Q: A tryptophan sits on a helix of the target, an Immunity protein 30 domain-containing protein, in a site that also includes acidic loops. The binder is an 84-residue minibinder.

Target sequence: MLTKDDMLVALHDAITEDQEFELADEIVDAMEASPQPFDLVAPILELIANHPEVDFGSPGELVHFVEKFYHQGYEDLLLESVLKSPTVHNIWMLHRCYNDNDPNLVRQIQTLVGELKKDKTLDSQVRSMIEDLTW

Starting binder: MRRASPYDYYGLRPFDRELARFRKAYKASGRTESGKRIVLKQLRRLYRRIVDKYGDRPDDPEARFEVRRHLDRIRRIYRRVEAQ

Predicted complex (target, then binder):
């Protein structure tokens, strides 16, 4: 049985030299079999946020995993992660939550997006992503 | 009328997983010339299946965005494999 730390090392190792993400089936199985799988959500969000140039997928296994915890705390962690370190990928994840049209969450997302739009240091690709989406 | 949650919406998840499976199989083959032909064919078929299911420009803006990102990624991967 892989420990949480072993799984997180394997996730970092899944980032390829050409900035893609290639995750072994054994690691996916270990994540799904974890006794406390929610404990992987925050570290996964951090991995995505810290690697803005990596192609994690469409949206990829990491996103499919964390989205299982929607309405169980995932969206709150995602809001925090986007505020701290917005990337094209986590903006996409945020918009997927927006599409659920939960009024309280929509309001929080619109507030965050408004703050990002005012941030003059925002990465141009992230700004383009925000502007291409409907909020 | 509620929109689907991120877990339940778009119906693209099986295609995303299929794409990952094709890429894993190509890597496992040692990225041989025969493996390259197989994965390029799989990518073309996958692209066509998504277009057949959703069209090039779905009317729903959120579905349109999700479909376009998926198709653009398949094209990028195809070009990368083709150049190997």
């Amino acid at each position: 049985m892989l420990t949480k730390d072993d799984m997180l090392v394997a996730l970092h190792d899944a980032i390829t030299e050409d900035q893609e993400f290639e995750l072994a089936d054994e690691i996916v199985d270990a994540m799904e079999a974890s006794p406390q799988p929610f404990d992987l959500v925050a570290p996964i969000l951090e991995l995505i946020a810290n690697h803005p140039e990596v192609d994690f997928g469409s949206p990829g296994e990491l996103v499919h995993f964390v989205e299982k915890f929607y309405h169980q705390g995932y969206e709150d962690l995602l809001l925090e992660s986007v505020l701290k370190s917005p990337t094209v990928h986590n903006i996409w994840m945020l918009h997927r939550c927006y599409n659920d049209n939960d009024p309280n969450l929509v309001r929080q997302i619109q507030t965050l997006v408004g703050e990002l739009k005012k941030d003059k240091t925002l990465d141009s690709q992230v700004r383009s992503m925000i502007e291409d989406l409907t909020w | 009328m509620r929109r689907a949650s991120p877990y339940d919406y778009y119906g693209l998840r099986p295609f995303d997983r299929e794409l990952a499976r094709f890429r894993k199989a190509y890597k496992a083959s040692g990225r041989t010339e025969s493996g390259k032909r197989i994965v390029l064919k799989q990518l073309r078929r996958l692209y066509r299946r998504i277009v057949d299911k959703y069209g090039d420009r779905p009317d729903d803006p959120e579905a349109r965005f999700e479909v376009r990102r998926h198709l653009d990624r398949i094209r990028r991967i195809y070009r990368r494999v083709e150049a190997q």

How do they meet?

A: The structures and outcomes here are all computed, with no binding measured. The binder's opening loop lies against target Glu67, Tyr70 and Arg96. Its first helix meets target His64 and several acidic residues, and its third runs from target Trp92 to Asp55.

Q: Say what the binder mutations Arg3Gly, Pro6Leu and Glu66Ser do to the interaction.

A: They are predicted to loosen it. Ser66 loses the glutamate's hydrogen bond to target Trp92 and salt bridge to Arg96. Leu6 packs much as proline does but drops a backbone hydrogen bond, and Gly3 gives up only a faint contact. The lost polar bonds may explain the decline.

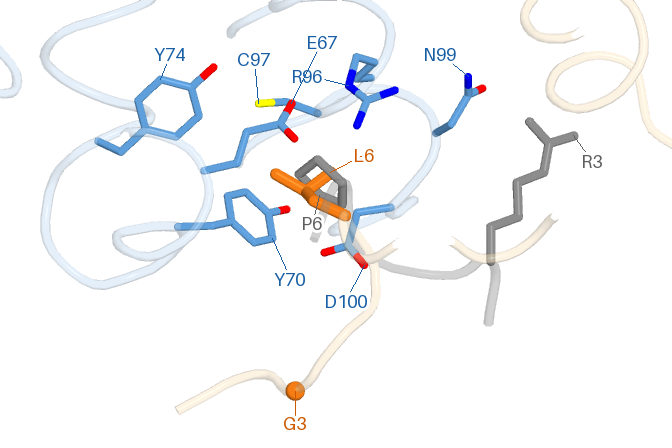
Pro6Leu and Arg3Gly are shown with target Glu67, Tyr70, Arg96 and Asp100, old side chains in gray, new in orange and target residues in blue. These views use one predicted model apiece and draw its polar contacts as dashes; the text counts only contacts that most of the models share.

Q: If the binder carried Ala4Leu, Arg13Gln and Arg76Asn, would binding get stronger?

A: No, it is expected to weaken. Neutral Asn76 loses the salt bridge to target Asp55, a plausible cause. Gln13 still rests on target His64 and removes a positive charge near Lys68, while Leu4 finds no lasting partner.

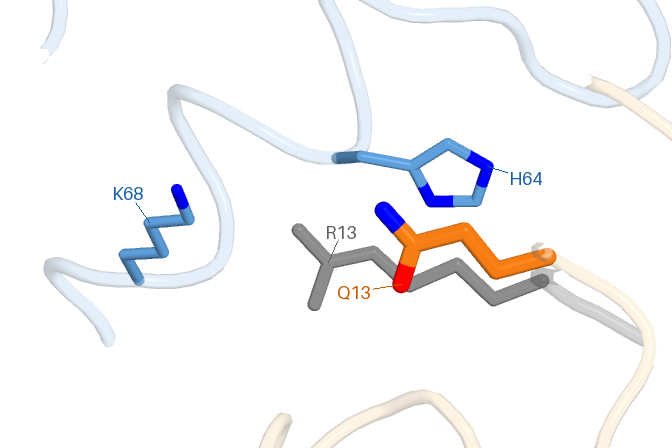
Arg13Gln is shown with target His64 and Lys68.

Q: Should Arg3Ile, Ala4Leu and Arg17Lys be considered a gain-of-binding candidate?

A: No, it loses predicted binding. Lys17 keeps the salt bridge to target Glu61, and Ile3 and Leu4 shed only marginal contacts. Nearby, however, binder Pro6 loses its hold on target Glu67 and Tyr70 and its hydrogen bond to Arg96, suggesting a disturbed loop.

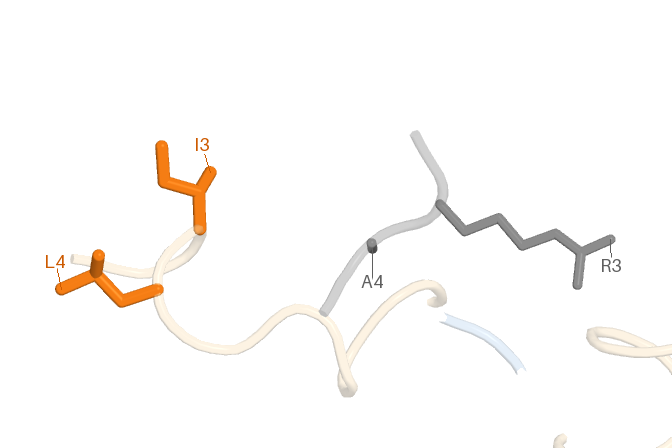
Ala4Leu and Arg3Ile are shown with the old binder laid onto the new pose, and no target residue is close enough to draw.

Q: Say what Glu66Ile and Arg73Tyr do.

A: They loosen the modelled interaction greatly, leaving no reliable pose. Neither new side chain is charged, so neither can replace the third helix's salt bridges to target Arg96 and Asp55.

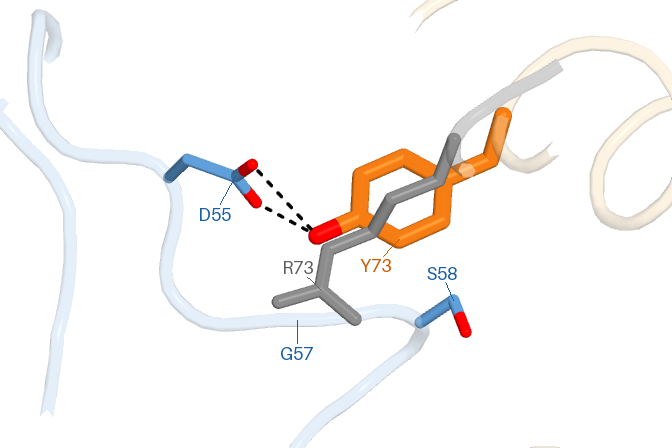
Arg73Tyr is shown with target Asp55, Gly57 and Ser58.

Q: With Glu62Asp and Arg69Lys, would binding get stronger?

A: Yes, it is predicted to. Both mutations shorten a third-helix side chain while keeping its charge. Asp62 adds target His95 to its contact with Asn99, and Lys69 stays on Trp92 but leaves Met129. The smaller pair may fit this surface better, and this candidate becomes the best design so far.

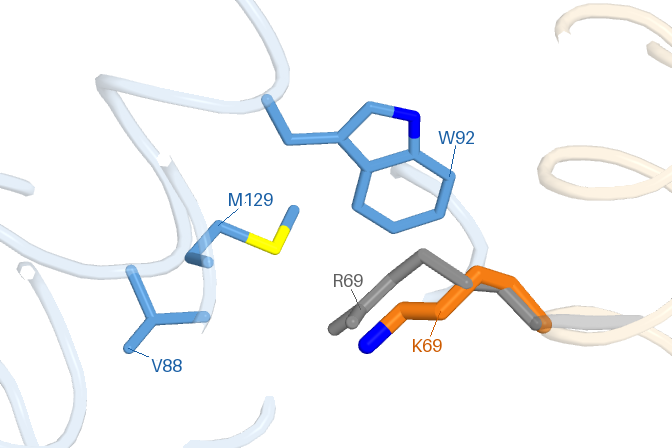
Arg69Lys is shown with target Val88, Trp92 and Met129.

Q: Does adding Pro6Leu, Pro61Glu and Phe65Leu give a gain-of-binding candidate?

A: No, the computed loss is large. Phe65 lies on a hydrophobic patch of target Trp92, Met129 and Leu133, which the smaller leucine only grazes, a likely cost. Leu6 keeps most of proline's contacts, and binder Glu61 just brushes target Thr134.

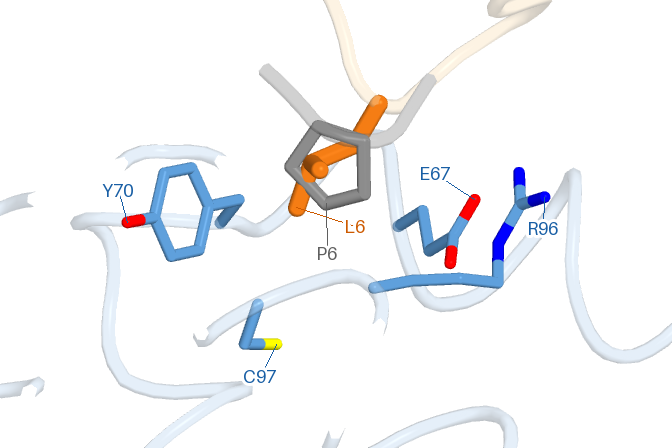
Pro6Leu is shown with target Glu67, Tyr70, Arg96 and Cys97.

Q: Say what Pro6Lys and Arg73Lys do.

A: They loosen the predicted interaction sharply. Lys73 preserves the salt bridge to target Asp55, but Lys6 abandons target Glu67, Tyr70, Arg96 and Cys97 and touches only Asp100. A positive charge may be unwelcome beside target Arg96.

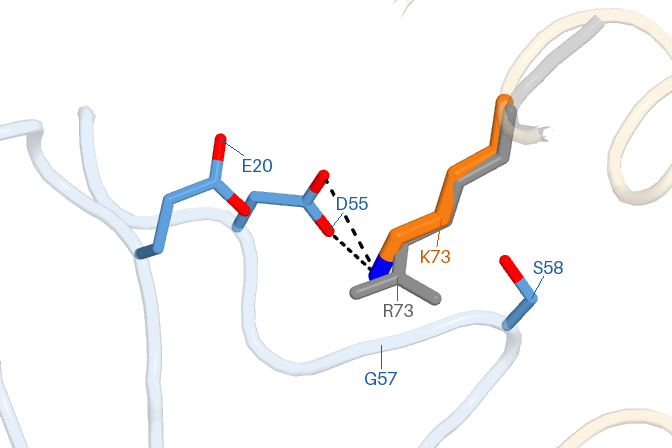
Arg73Lys is shown with target Glu20, Asp55, Gly57 and Ser58.

Q: If the binder carried Tyr9Asn, Asp16Phe and Arg68Tyr, would it bind more strongly?

A: No, it is expected to bind far more weakly, and its placement is uncertain. Asp16 hydrogen-bonds to target His64 and the backbone of Ser58 and Gly60, which a phenyl ring cannot do. Tyr9's contacts with target Arg96 and Asn99 are also at stake, whereas Arg68 hardly reaches the target.

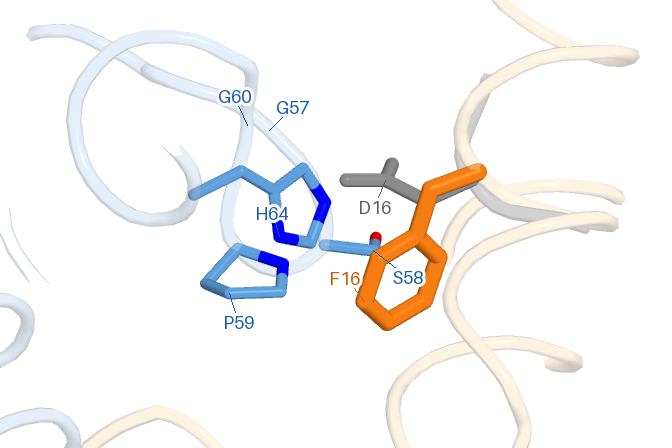
Asp16Phe, laid onto the earlier design's pose, is shown with target Ser58, Gly60 and His64.

Q: Should Tyr9Arg with Glu66Ile count as gaining binding?

A: No, predicted binding drops steeply and the binder shifts. Ile66 still touches target Trp92 but loses the hydrogen bond to it and the salt bridge to Arg96. In the loop, Arg9 keeps its bond to target Asn99 but no longer lies against Arg96, perhaps through charge repulsion.

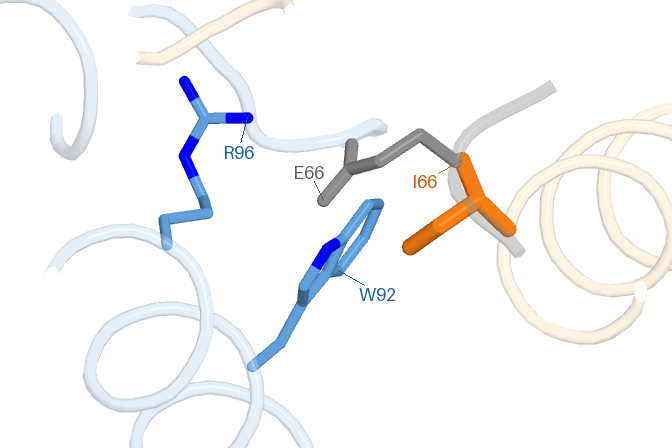
Glu66Ile is shown with target Trp92 and Arg96.

Q: Say what Pro6Leu and Phe65Trp do.

A: They loosen the modelled interaction considerably. Leu6 keeps proline's partners, and Trp65 still covers target Trp92, Met129 and Leu133. Binder Arg17 and Lys24 each lose a contact, but the contacts do little to explain so large a drop.

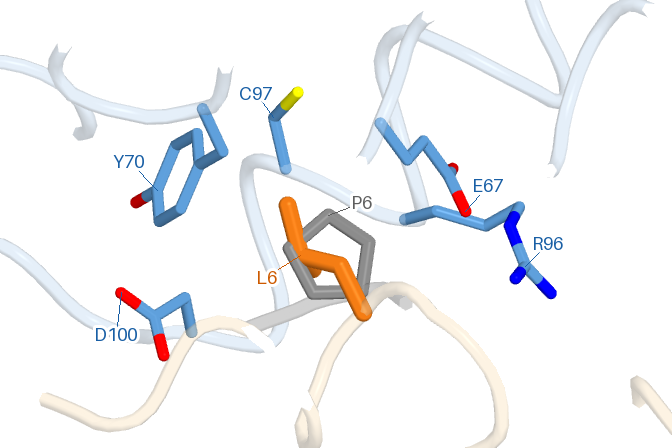
Pro6Leu is shown with target Glu67, Tyr70, Arg96, Cys97 and Asp100.

Q: Would Asp16Asn and Arg73Lys make binding stronger?

A: No, predicted binding is far weaker, with no dependable pose. Asparagine swaps a charged, hydrogen-bond-accepting oxygen for a donor, which may suit the target backbone at Ser58 and Gly60 poorly. Lys73 can reach target Asp55, as seen earlier, but both candidates carrying it fare badly, so it may contribute.

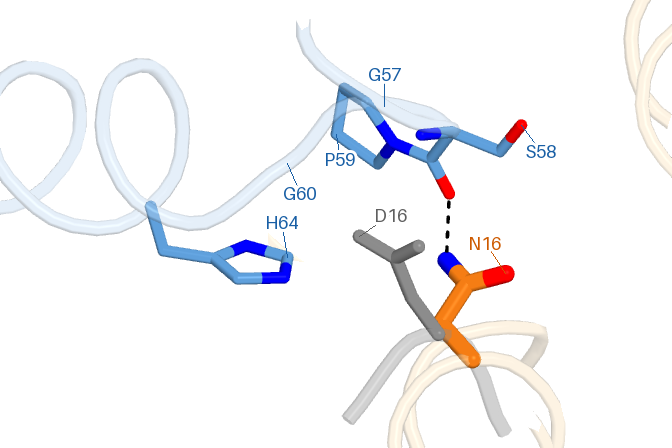
Asp16Asn is shown with target Ser58, Gly60 and His64.

Q: Is Arg2Pro with Arg23His and Pro61Glu a gain-of-binding candidate?

A: No, the prediction is neutral, and the best design so far stays. His23 loses the salt bridge to target Glu20, but binder Lys27 picks one up, and binder Glu61 hydrogen-bonds to target Thr134. These changes may offset each other. Pro2 gives up only a faint contact.

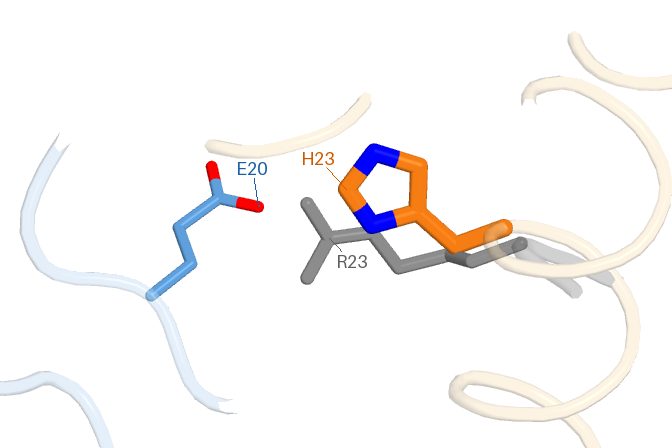
Arg23His is shown with target Glu20.

Q: Say what Tyr9Phe, Asp62Met and Phe65Leu do.

A: They are predicted to loosen the interaction. Without a hydroxyl, Phe9 loses the hydrogen bond to target Asn99. Met62 leaves target His95, and Leu65 keeps only Leu133 of the hydrophobic patch. Any of these losses could matter.

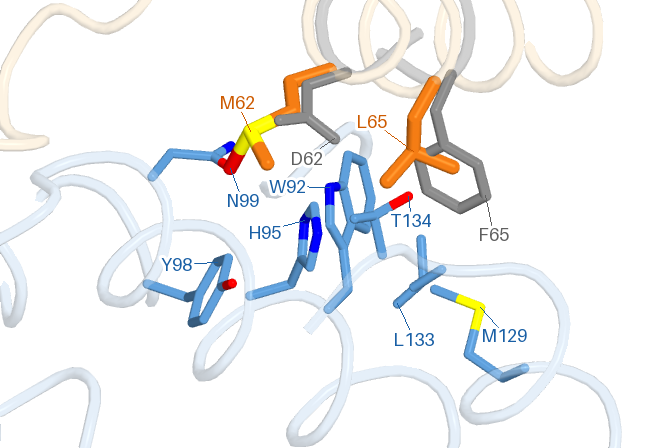
Phe65Leu and Asp62Met are shown with target Trp92, His95, Asn99, Met129 and Leu133.

Q: If the binder carried Arg2Tyr, His70Arg and Arg73Val, would binding strengthen?

A: No, it is expected to weaken greatly, and no pose is trustworthy. Valine cannot replace Arg73's salt bridge to target Asp55, and a long arginine may fit poorly where His70 bonds to the backbone of target Ser58. Arg2 has little contact to lose.

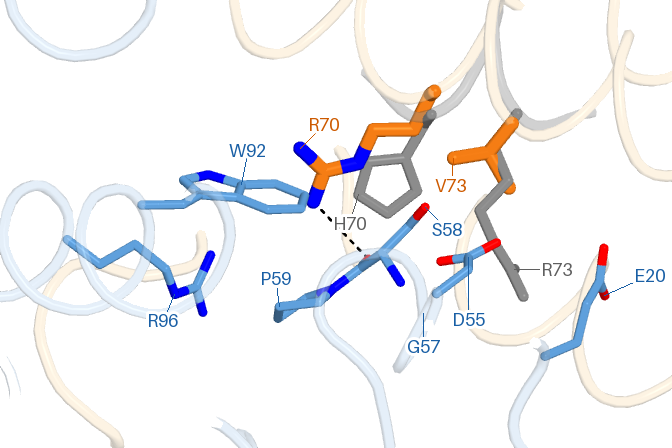
His70Arg and Arg73Val are shown with target Asp55, Ser58, Trp92 and Arg96.

Q: Should Glu66Ser with Arg73Glu be considered a gain?

A: No, computed binding is about the same, and neither mutation is kept. The salt bridges to target Arg96 and Asp55 both vanish, but the binder shifts, with Ser66 hydrogen-bonding to target Trp92, Glu73 to Ser58 and Tyr9 to His95. New polar contacts can apparently compensate for those bridges.

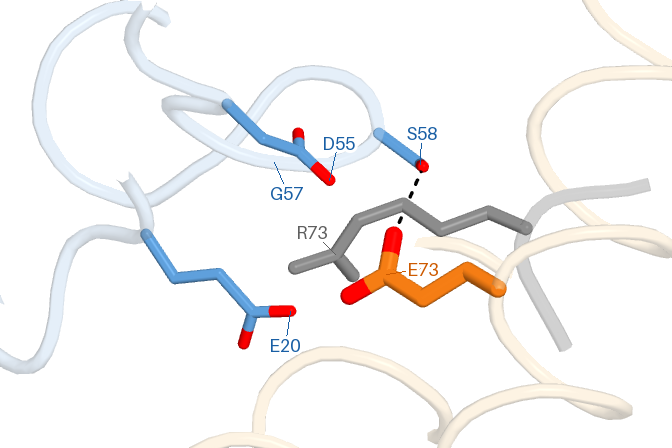
Arg73Glu is shown with target Glu20, Asp55, Gly57 and Ser58.

Q: Say what Pro6Leu, Ala20Ile and His70Leu do.

A: They tighten the predicted interaction, giving a new best design so far. Ile20 reaches target Gly60 and Glu61, where alanine makes no lasting contact. Leu6 moves its backbone hydrogen bond from target Arg96 to Asp100, and binder Tyr7 settles onto target Tyr70. Leu70 loses histidine's bond to target Ser58. The added packing may outweigh that loss, though no mutation can be credited alone, and Leu6 also appears in weaker candidates.

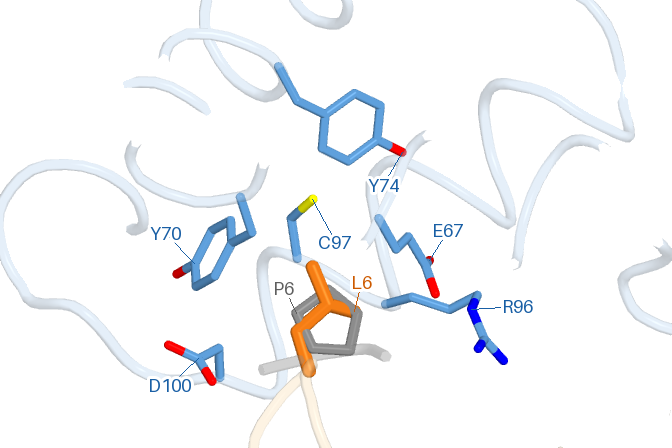
Pro6Leu is shown with target Glu67, Tyr70, Arg96 and Asp100.

Q: Would adding Ser5Ala, Asp16Glu and Phe65Leu strengthen binding?

A: No, the prediction is much weaker. The longer Glu16 keeps its bonds to target Gly60 and His64 but loses the one to Ser58, along with contact at Pro59, so length seems to matter here. Leu65 leaves target Leu133, Ala5 sheds a slight contact, and binder Tyr7 comes off target Tyr70.

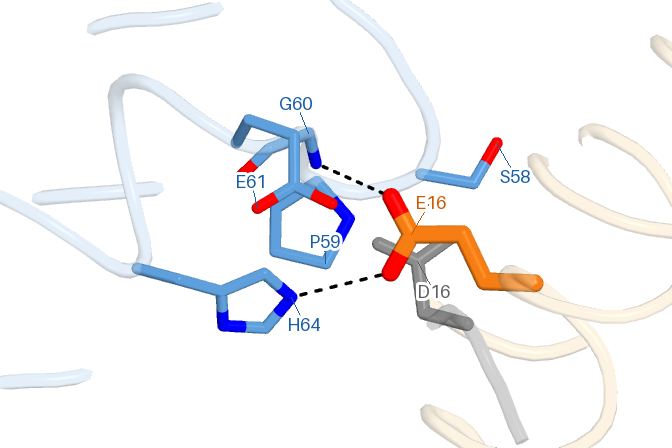
Asp16Glu is shown with target Ser58, Pro59, Gly60 and His64.

Q: Is Arg3Ser with Phe65Leu a gain-of-binding candidate?

A: No, it loses modelled binding. Position 3 has no lasting contact either way, and Leu65 still touches target Met129 and Leu133, though binder Tyr7 again leaves target Tyr70. The contacts leave the cause open, but every candidate with Leu65 does worse, which points toward phenylalanine.

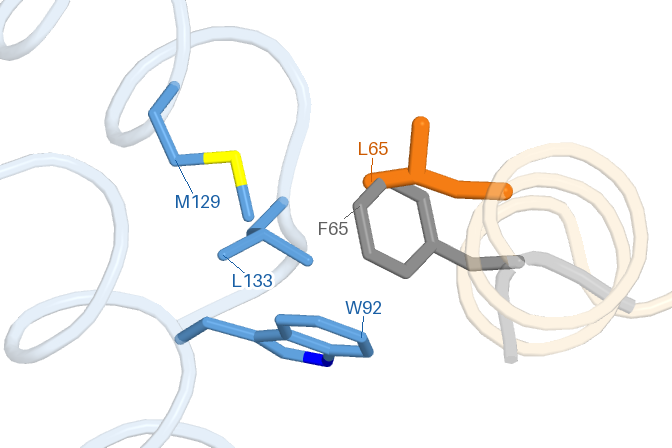
Phe65Leu is shown with target Trp92, Met129 and Leu133.

Q: Which design comes out best overall?

A: The one combining Glu62Asp and Arg69Lys with Pro6Leu, Ala20Ile and His70Leu. Its predicted binding is far better than the starting design's, and its modelled interface is confident.

Final binder: MRRASLYDYYGLRPFDRELIRFRKAYKASGRTESGKRIVLKQLRRLYRRIVDKYGDRPDDPDARFEVRKLLDRIRRIYRRVEAQ

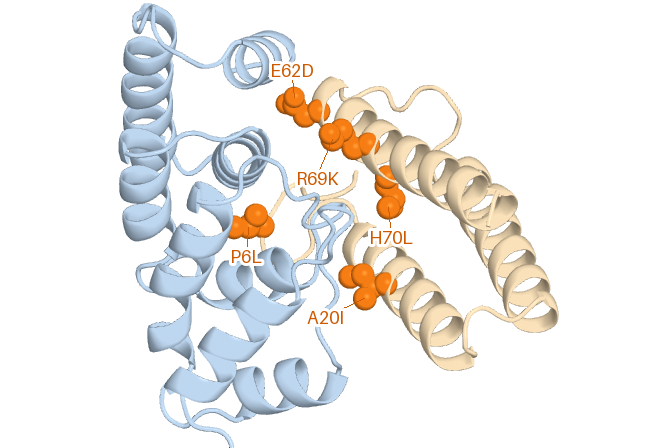
The whole final complex is shown with the target pale blue, the binder pale orange and the side chains that differ from the start as orange spheres.

Q: What does this target want from a binder?

A: In the first helix, the predictions favor a short, charged Asp16 against target Ser58, Gly60 and His64, with Ile20 packing beside it. In the third, they favor Phe65 on target Met129 and Leu133, Asp62 by His95, Lys69 on Trp92, and a polar residue at 66, best supported as glutamate bonding to Trp92 and Arg96. The loop does well with leucine or proline at 6 and tyrosine at 9.

Positive side chains at binder positions 23, 24, 27, 73, 76 and 80 complement the target's acidic residues, although 23 and 73 can change when other contacts compensate. The predictions argue against replacing Asp16 or Phe65, and against isoleucine at 66, lysine at 6 or uncharged bulk at 73. Because mutations come in groups, each single-residue preference remains an inference.